# Side-chain substitutions in a minibinder against ribonuclease VapC

An acidic aspartate sits among leucines and alanines at this site on ribonuclease VapC from a Candidatus Bathyarchaeota archaeon. The binder is a helical protein of 79 residues. All structures and effects on binding are computed from models of the complex, not measured.

Target sequence: MKSSTRGLRGLYVVDTHALIWHLTGDPRLGRNARSILERADRCKEVVLVPSIVLAECLYLLEKKGRGSLFLDLLNAVEAHPAYDIYPLTAAVLREMPNIVGLAELHDRIIVATAKVNNAVLITKDEEIRRSGYIPTIW

Starting binder: NKEEIRKKVEYIKKEIDEIRKELKKEKANLGELLRDVLKLLFQLDEIREDIGKELFESLREQLASLRNRVKRRIKERSQ

Co-folded model of the target and the binder:
């Protein structure tokens, strides 16, 4: 890869539905989200996958009787050069109290992860998007 | 209905062949191929109860083999 300003990759965090819908080709994925994630597939963007998002993927898959696909999903995310699984760190936890007005614990973790990394959050969630706490795209 | 299932099986088989062809290319887009394999695993799972166990396992094994080949090439390219 040549180093140039054109070669700089954007940094994104993906929420649970955005990840699943991209990986399965689901048309519910937003147009701008799809563009970003297709660029990530070509290693033009970097996507952080919070570990809680992967745990939620397991939960959702099991509810639909498709839990056997979880290891396939995890293996793909681990192997993909543009995806980084991001742990729940103390830095993320310290940011969570600043995120008020979100009903779900997992949303606070995901938003905090984006905040501490100065990343754009790929999400359809209107409550998060209207909050203005971090930049979002859909 | 059985015709829709048959068409989906044919689609999955065709896409498996296309991924095999793309993997032979030295400059293959390995990230896209990895996602393509996962997408087909999800589509195959959607029809799991509608096709025979042997056919399901055969297609599943082919997709797992492709995933492993893509993963190996990703590691080789990154070194």
């Amino acid at each position: 890869m040549k180093s140039s300003t054109r070669g700089l990759r954007g940094l994104y965090v993906v929420d649970t539905h955005a990840l699943i819908w991209h990986l399965t080709g689901d048309p519910r994925l937003g147009r701008n989200a799809r563009s970003i994630l297709e660029r990530a597939d070509r290693c033009k963007e970097v996507v952080l996958v919070p570990s809680i998002v992967l745990a939620e993927c397991l939960y959702l898959l099991e509810k639909k009787g498709r839990g056997s696909l979880f290891l396939d999903l995890l293996n793909a995310v681990e192997a993909h050069p543009a995806y980084d699984i991001y742990p729940l760190t103390a830095a993320v936890l310290r940011e969570m109290p600043n995120i008020v007005g979100l009903a779900e614990l997992h949303d606070r973790i995901i938003v905090a992860t984006a905040k501490v990394n100065n990343a754009v959050l790929i999400t359809k969630d209107e409550e998060i998007r209207r909050s203005g706490y971090i930049p979002t795209i859909w | 209905n059985k015709e829709e299932i048959r068409k989906k099986v044919e689609y999955i088989k065709k896409e498996i062949d296309e991924i095999r062809k793309e993997l032979k290319k030295e400059k293959a887009n390995l990230g896209e191929l990895l996602r393509d394999v996962l997408k087909l695993l999800f589509q195959l799972d959607e029809i799991r109860e509608d096709i025979g166990k042997e056919l399901f396992e055969s297609l599943r094994e082919q997709l797992a083999s492709l995933r492993n080949r893509v993963k190996r090439r990703i590691k080789e390219r990154s070194q």

That aspartate is target Asp72, and the binder meets the site mainly through helices 2 and 3. Each round substitutes binder residues in the parent, the best design so far, and is compared with it.

## Round 1: Lys39→Asn + Arg60→Tyr

Lys39 in helix 2 lies against target Thr24 and Gly25, while Arg60 in helix 3 forms a salt bridge with target Asp72. The pair is predicted to destabilize the complex greatly, and no reliable pose emerges. Shorter reach at 39 or lost charge at 60 could be responsible.

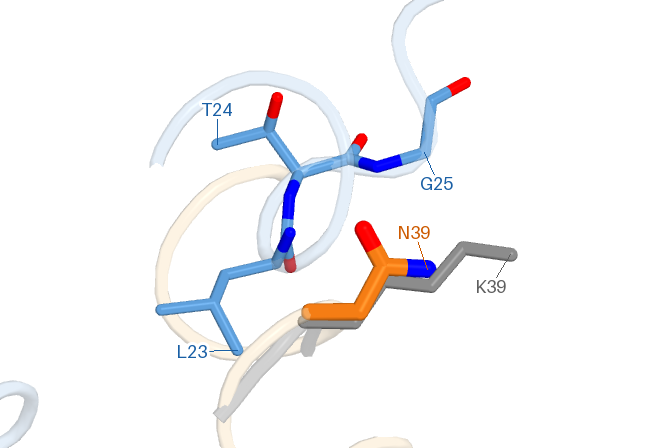
Lys39→Asn near target Leu23, Thr24 and Gly25, with the old side chain gray, the new one orange and target residues blue. Each close-up shows one of several predicted models, with close polar atoms joined by dashes; the description keeps to bonds found in a majority of the models.

## Round 2: Leu38→Ile + Phe42→Lys + Arg48→Gln

Along helix 2, Leu38 contacts target Leu23, Asp72, Leu73 and Ala76. Phe42 covers target Thr24, Leu61 and Leu69 and shares a backbone hydrogen bond with target Arg66, while Arg48 has no lasting contact. Severe destabilization is predicted, with the binder's placement uncertain. Lysine probably suits this nonpolar patch poorly, especially beside an arginine.

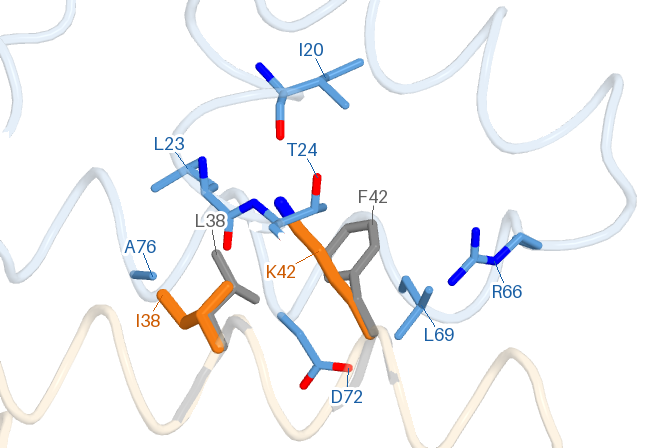
Phe42→Lys and Leu38→Ile, overlaid on the parent's pose, near target Leu23, Thr24, Arg66, Leu69 and Ala76.

## Round 3: Phe42→Tyr + Lys71→Tyr

Phe42 occupies the patch around target Leu61 and Leu69, and Lys71 in helix 3 rests on target Ala79. The tyrosines are predicted to destabilize the complex sharply. No dependable pose results; a hydroxyl may fit badly among the leucines, though position 71 could also contribute.

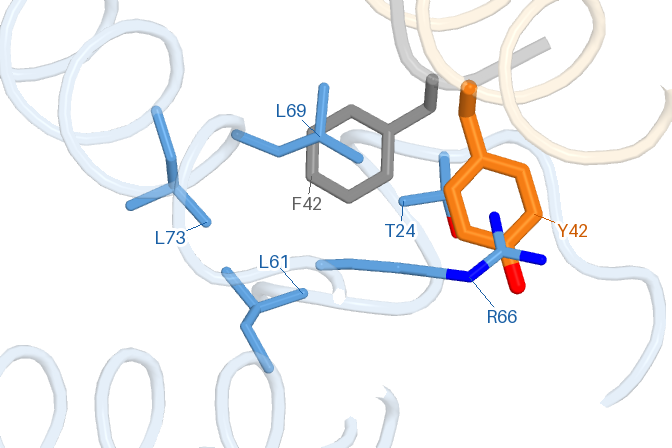
Phe42→Tyr among target Thr24, Leu61, Arg66, Leu69 and Leu73.

## Round 4: Asn29→Glu + Ser78→Arg

Asn29, in the loop before helix 2, touches target Arg42; Ser78 in helix 3 makes no stable contact. This combination is predicted to stabilize the complex greatly and becomes the parent. Glu29 still lies against target Arg42, and Arg78 grazes target Ala79, His80 and Pro81. An acid near the arginine may help, but Glu29 shows no salt bridge, and the contacts hardly explain so large a gain.

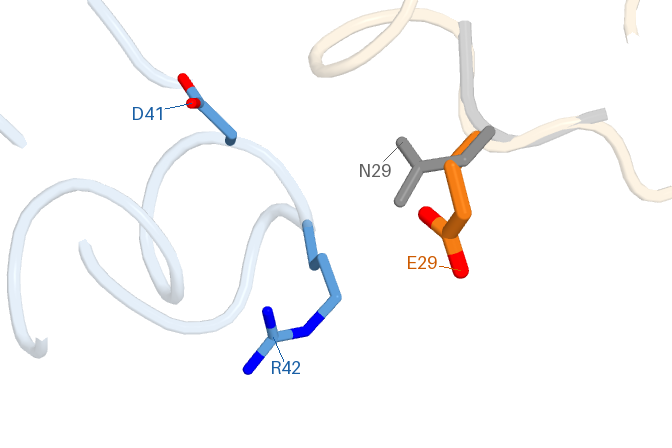
Asn29→Glu beside target Asp41 and Arg42.

## Round 5: Glu29→Asp + Leu38→Ala + Leu41→Ile

Glu29 meets target Arg42, Leu38 sits between target Leu23 and Ala76, and Leu41 in helix 2 leans on target Asp72. The prediction is a heavily destabilized complex without a trustworthy pose. Alanine plausibly leaves a gap in the central packing, although its effect is not isolated.

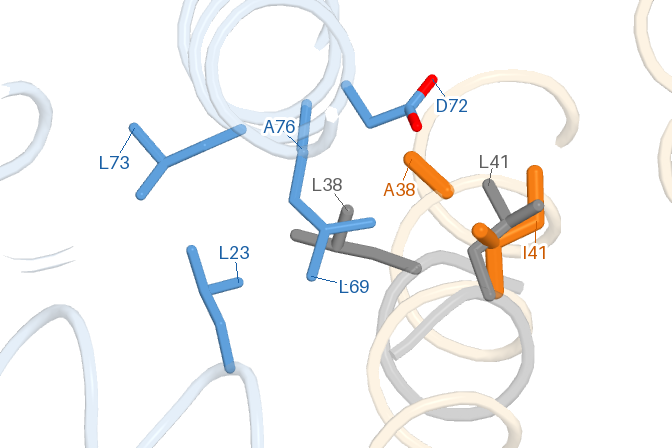
Leu38→Ala and Leu41→Ile near target Leu23, Asp72, Leu73 and Ala76.

## Round 6: Glu32→Leu + Leu34→Ile

Early in helix 2, Glu32 packs against target Asp41 and Arg42, with a backbone hydrogen bond to the former and a salt bridge to the latter. Leu34 contacts target Ala76, Ala79 and His80. The substitutions are predicted to stabilize the complex and are carried forward. Leu32 keeps the backbone bond but loses the bridge, and Ile34 keeps the same neighbors, so the contacts leave the gain unexplained.

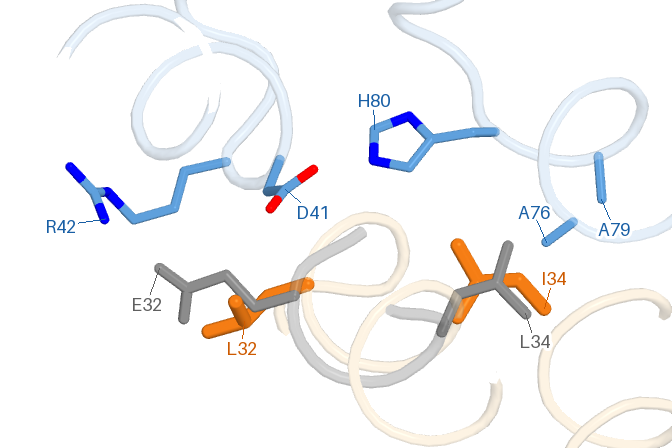
Leu34→Ile and Glu32→Leu near target Asp41, Arg42, Ala76, Ala79 and His80.

## Round 7: Lys39→Glu + Phe42→Leu

Lys39 now only brushes target Leu23 and Gly25, while Phe42 spans target Thr24, Leu61 and Leu69. A large destabilization is predicted. Glu39 finds no steady partner, Leu42 retains only target Leu69 and the Arg66 backbone bond, and Leu38 loses target Leu73. Leucine may be too small to replace the ring.

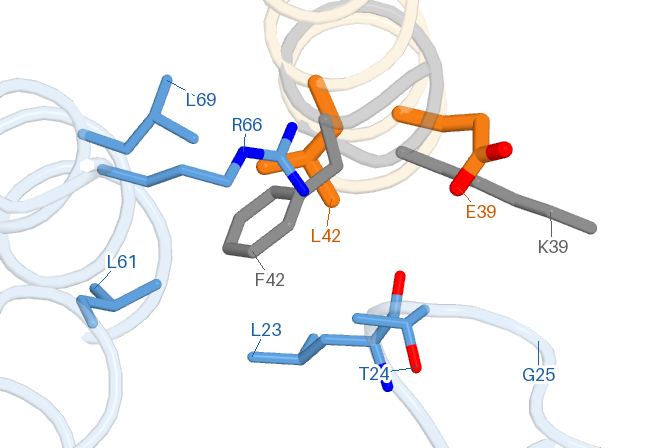
Phe42→Leu and Lys39→Glu near target Thr24, Gly25, Leu61 and Leu69.

## Round 8: Arg20→Lys + Lys39→Arg + Lys71→Ala

Arg20 in helix 1 has no persistent target contact, Lys39 skims target Leu23 and Gly25, and Lys71 touches target Ala79. Predicted to stabilize the complex, this variant becomes the parent. Arg39 hydrogen-bonds to the backbone of target His22 and lies along Thr24 and Gly25. Ala71 scarcely reaches target Ala79, and binder Gly31 loses its backbone bond to target His80. Arginine's reach and hydrogen-bond donors offer a likely, though unisolated, explanation.

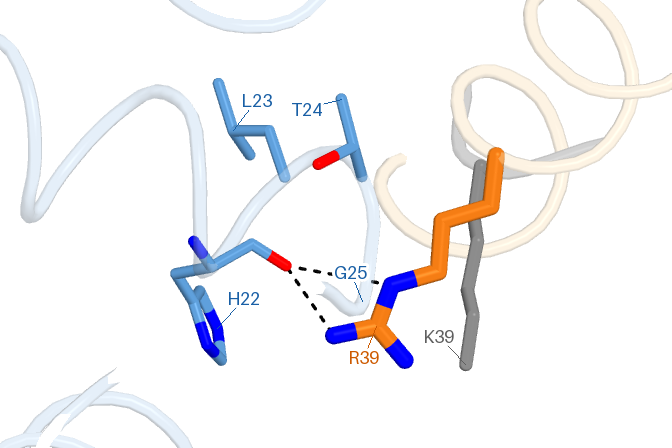
Lys39→Arg beside target His22, Leu23, Thr24 and Gly25.

## Round 9: Asp45→His + Arg48→Lys

Asp45 in helix 2 bridges to target Arg66 and contacts Leu69; Arg48 grazes target Ser68. Together the changes are predicted to destabilize the complex. His45 hydrogen-bonds to target Ser68, but the salt bridge and Phe42's backbone bond disappear. Target Arg66 may need an acidic partner.

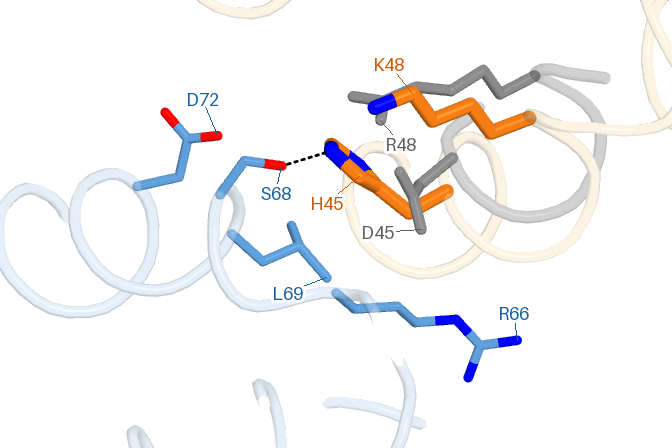
Asp45→His and Arg48→Lys near target Arg66, Ser68 and Leu69.

## Round 10: Asp17→Glu + Leu41→Lys

Asp17 in helix 1 makes no regular contact, and Leu41 rests against target Asp72. Predicted stability is essentially unchanged, so the parent stays. Lys41 gains a salt bridge to that aspartate as binder Arg60 and Arg67 lose theirs, suggesting an exchange of partners with no net benefit.

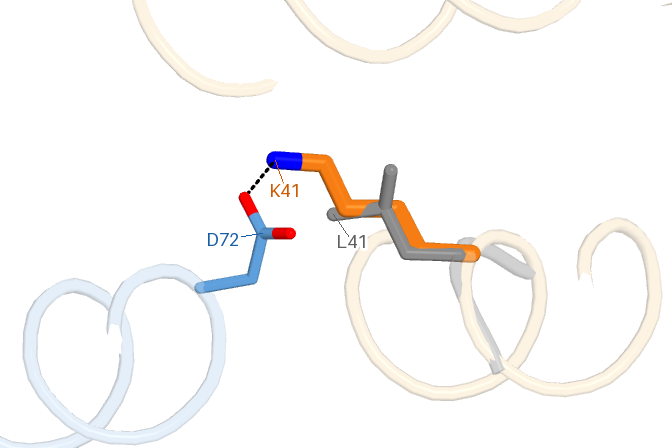
Leu41→Lys beside target Asp72.

## Round 11: Lys14→Arg + Leu41→Lys + Gln43→Met

Of these residues, only Leu41 steadily touches the target, at Asp72; Lys14 lies in helix 1 and Gln43 in helix 2. The set is predicted to be about neutral. Lys41 again takes over from binder Arg60 and Arg67, and the latter hydrogen-bonds to the backbone of target Asn75. The basic residues appear to compete for one carboxylate.

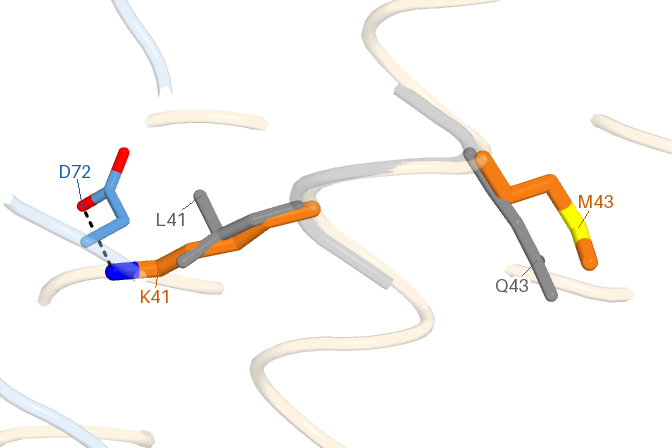
Leu41→Lys and Gln43→Met, shown with target Asp72.

## Round 12: Arg35→Asn + Arg39→Ile + Phe42→Leu

Arg35 in helix 2 touches target His22 and bridges to target Asp41. Arg39 bonds to the target His22 backbone, and Phe42 reaches target Leu61. These substitutions are predicted to destabilize the complex strongly. Asn35 offers target Asp41 only a hydrogen bond, Ile39 just brushes target Leu23, and Leu42 again misses target Leu61. Each shorter side chain gives up an interaction, so the cost may be shared.

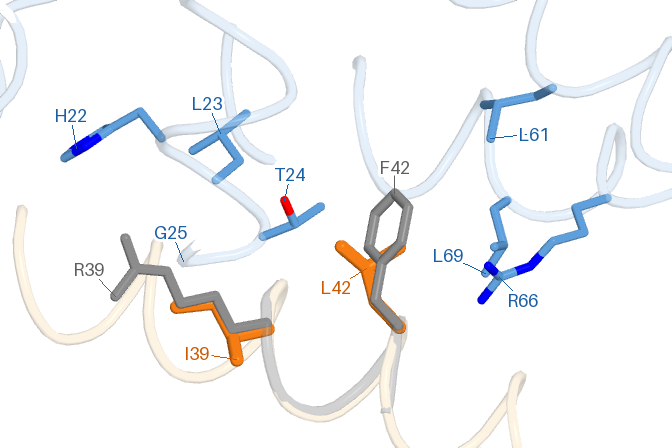
Phe42→Leu and Arg39→Ile near target His22, Leu23, Thr24 and Leu61.

## Round 13: Asp45→His + Glu46→Asp

Asp45 pairs with target Arg66, which neighboring Glu46 touches only lightly. Little change in stability is predicted, and the parent is retained. His45 bonds to the backbone of target Gly65, while Asp46 assumes the salt bridge to target Arg66. This replacement acid may explain why histidine costs less here than in round 9.

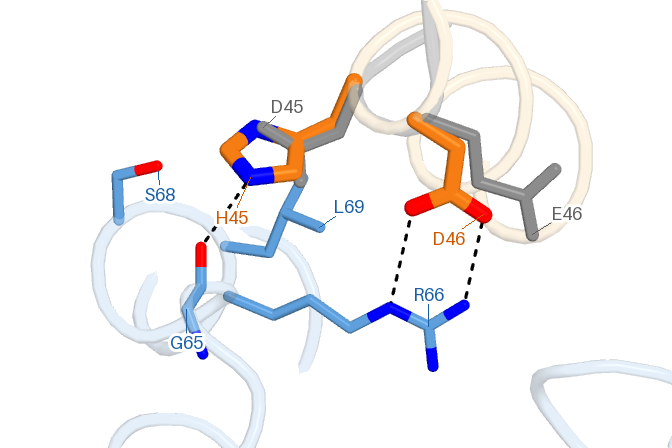
Asp45→His and Glu46→Asp near target Gly65, Arg66 and Leu69.

## Round 14: Ile34→Asn + Arg35→Asn + Phe42→Pro

Ile34 sits on target Ala76, Ala79 and His80, Arg35 pairs with target Asp41, and Phe42 covers target Leu61 and Leu69. The complex is predicted to be drastically destabilized, and its arrangement is unresolved. Nonpolar packing and a charge are removed together, and proline probably distorts helix 2.

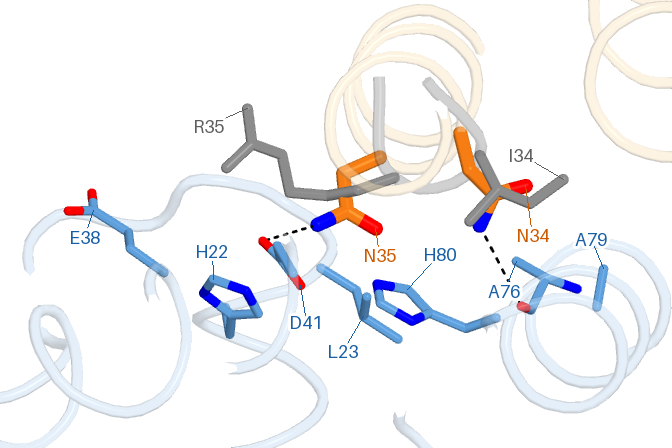
Arg35→Asn and Ile34→Asn near target His22, Asp41, Ala76, Ala79 and His80.

## Round 15: Asp45→Thr + Arg48→Met

Asp45 supplies the salt bridge to target Arg66, and Arg48 skims target Ser68. The prediction is a large loss of stability. Thr45 touches target Arg66 and Leu69 without pairing charges, Met48 has no lasting contact, and Phe42's backbone bond is lost. As in round 9, an unpaired target Arg66 is a plausible cause.

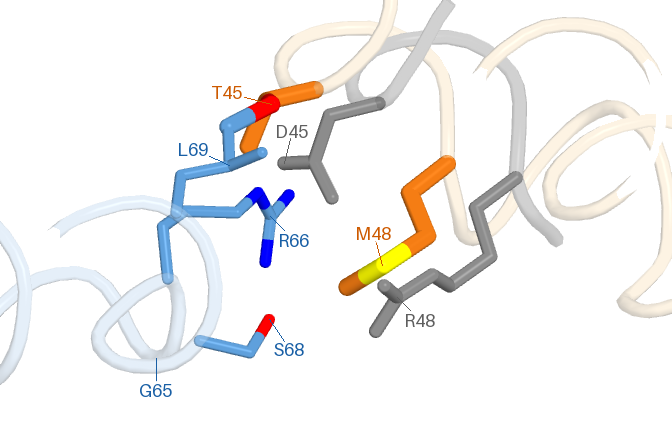
Asp45→Thr and Arg48→Met near target Arg66, Ser68 and Leu69.

## Round 16: Leu32→Glu + Glu46→Asp + Arg48→Lys

Leu32 now packs against target Asp41 and Arg42, keeping its backbone bond, while Glu46 and Arg48 graze target Arg66 and Ser68, respectively. Predicted stability stays level and the parent stands. Glu32 bridges to target Arg42 and Asp46 to target Arg66. These bridges may add little because acidic binder residues already lie beside both arginines.

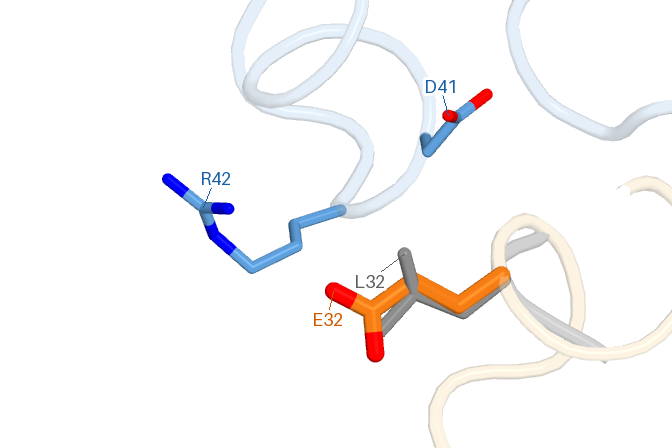
Leu32→Glu beside target Asp41 and Arg42.

## What the target favors

The best design comes from round 8 and carries Arg20→Lys + Asn29→Glu + Glu32→Leu + Leu34→Ile + Lys39→Arg + Lys71→Ala + Ser78→Arg. Its interface is modelled with confidence, and it is predicted to form a much more stable complex than the starting binder.

Final binder: NKEEIRKKVEYIKKEIDEIKKELKKEKAELGLLIRDVLRLLFQLDEIREDIGKELFESLREQLASLRNRVARRIKERRQ

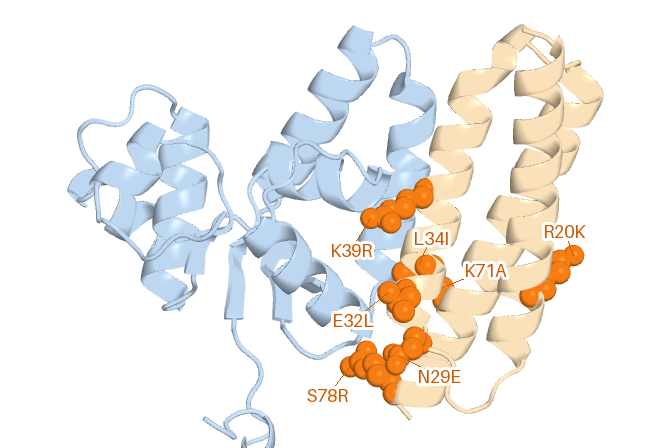
The final complex, with the target pale blue, the binder pale orange and side chains that differ from the start as orange spheres.

Because substitutions always come in groups, preferences at single positions are inferences. The predictions favor a nonpolar stripe along binder helix 2: Ile34 against target Ala76, Ala79 and His80, Leu38 between target Leu23 and Leu73, and Phe42 over target Leu61 and Leu69. Every variant that replaces Leu38 or Phe42 is predicted to be far less stable.

Around this stripe, they favor binder Arg35 for target Asp41, Arg39 for the target His22 backbone, a basic partner such as Arg60 or Arg67 for target Asp72, and an acid at 45 or 46 for target Arg66. Binder Glu29 and Arg78 together accompany the largest predicted gain.

Extra salt bridges to already partnered charges bring no predicted benefit. The predictions argue against shrinking the nonpolar stripe, making it polar, shortening the arginines at 35 and 39, or leaving target Arg66 without an acid.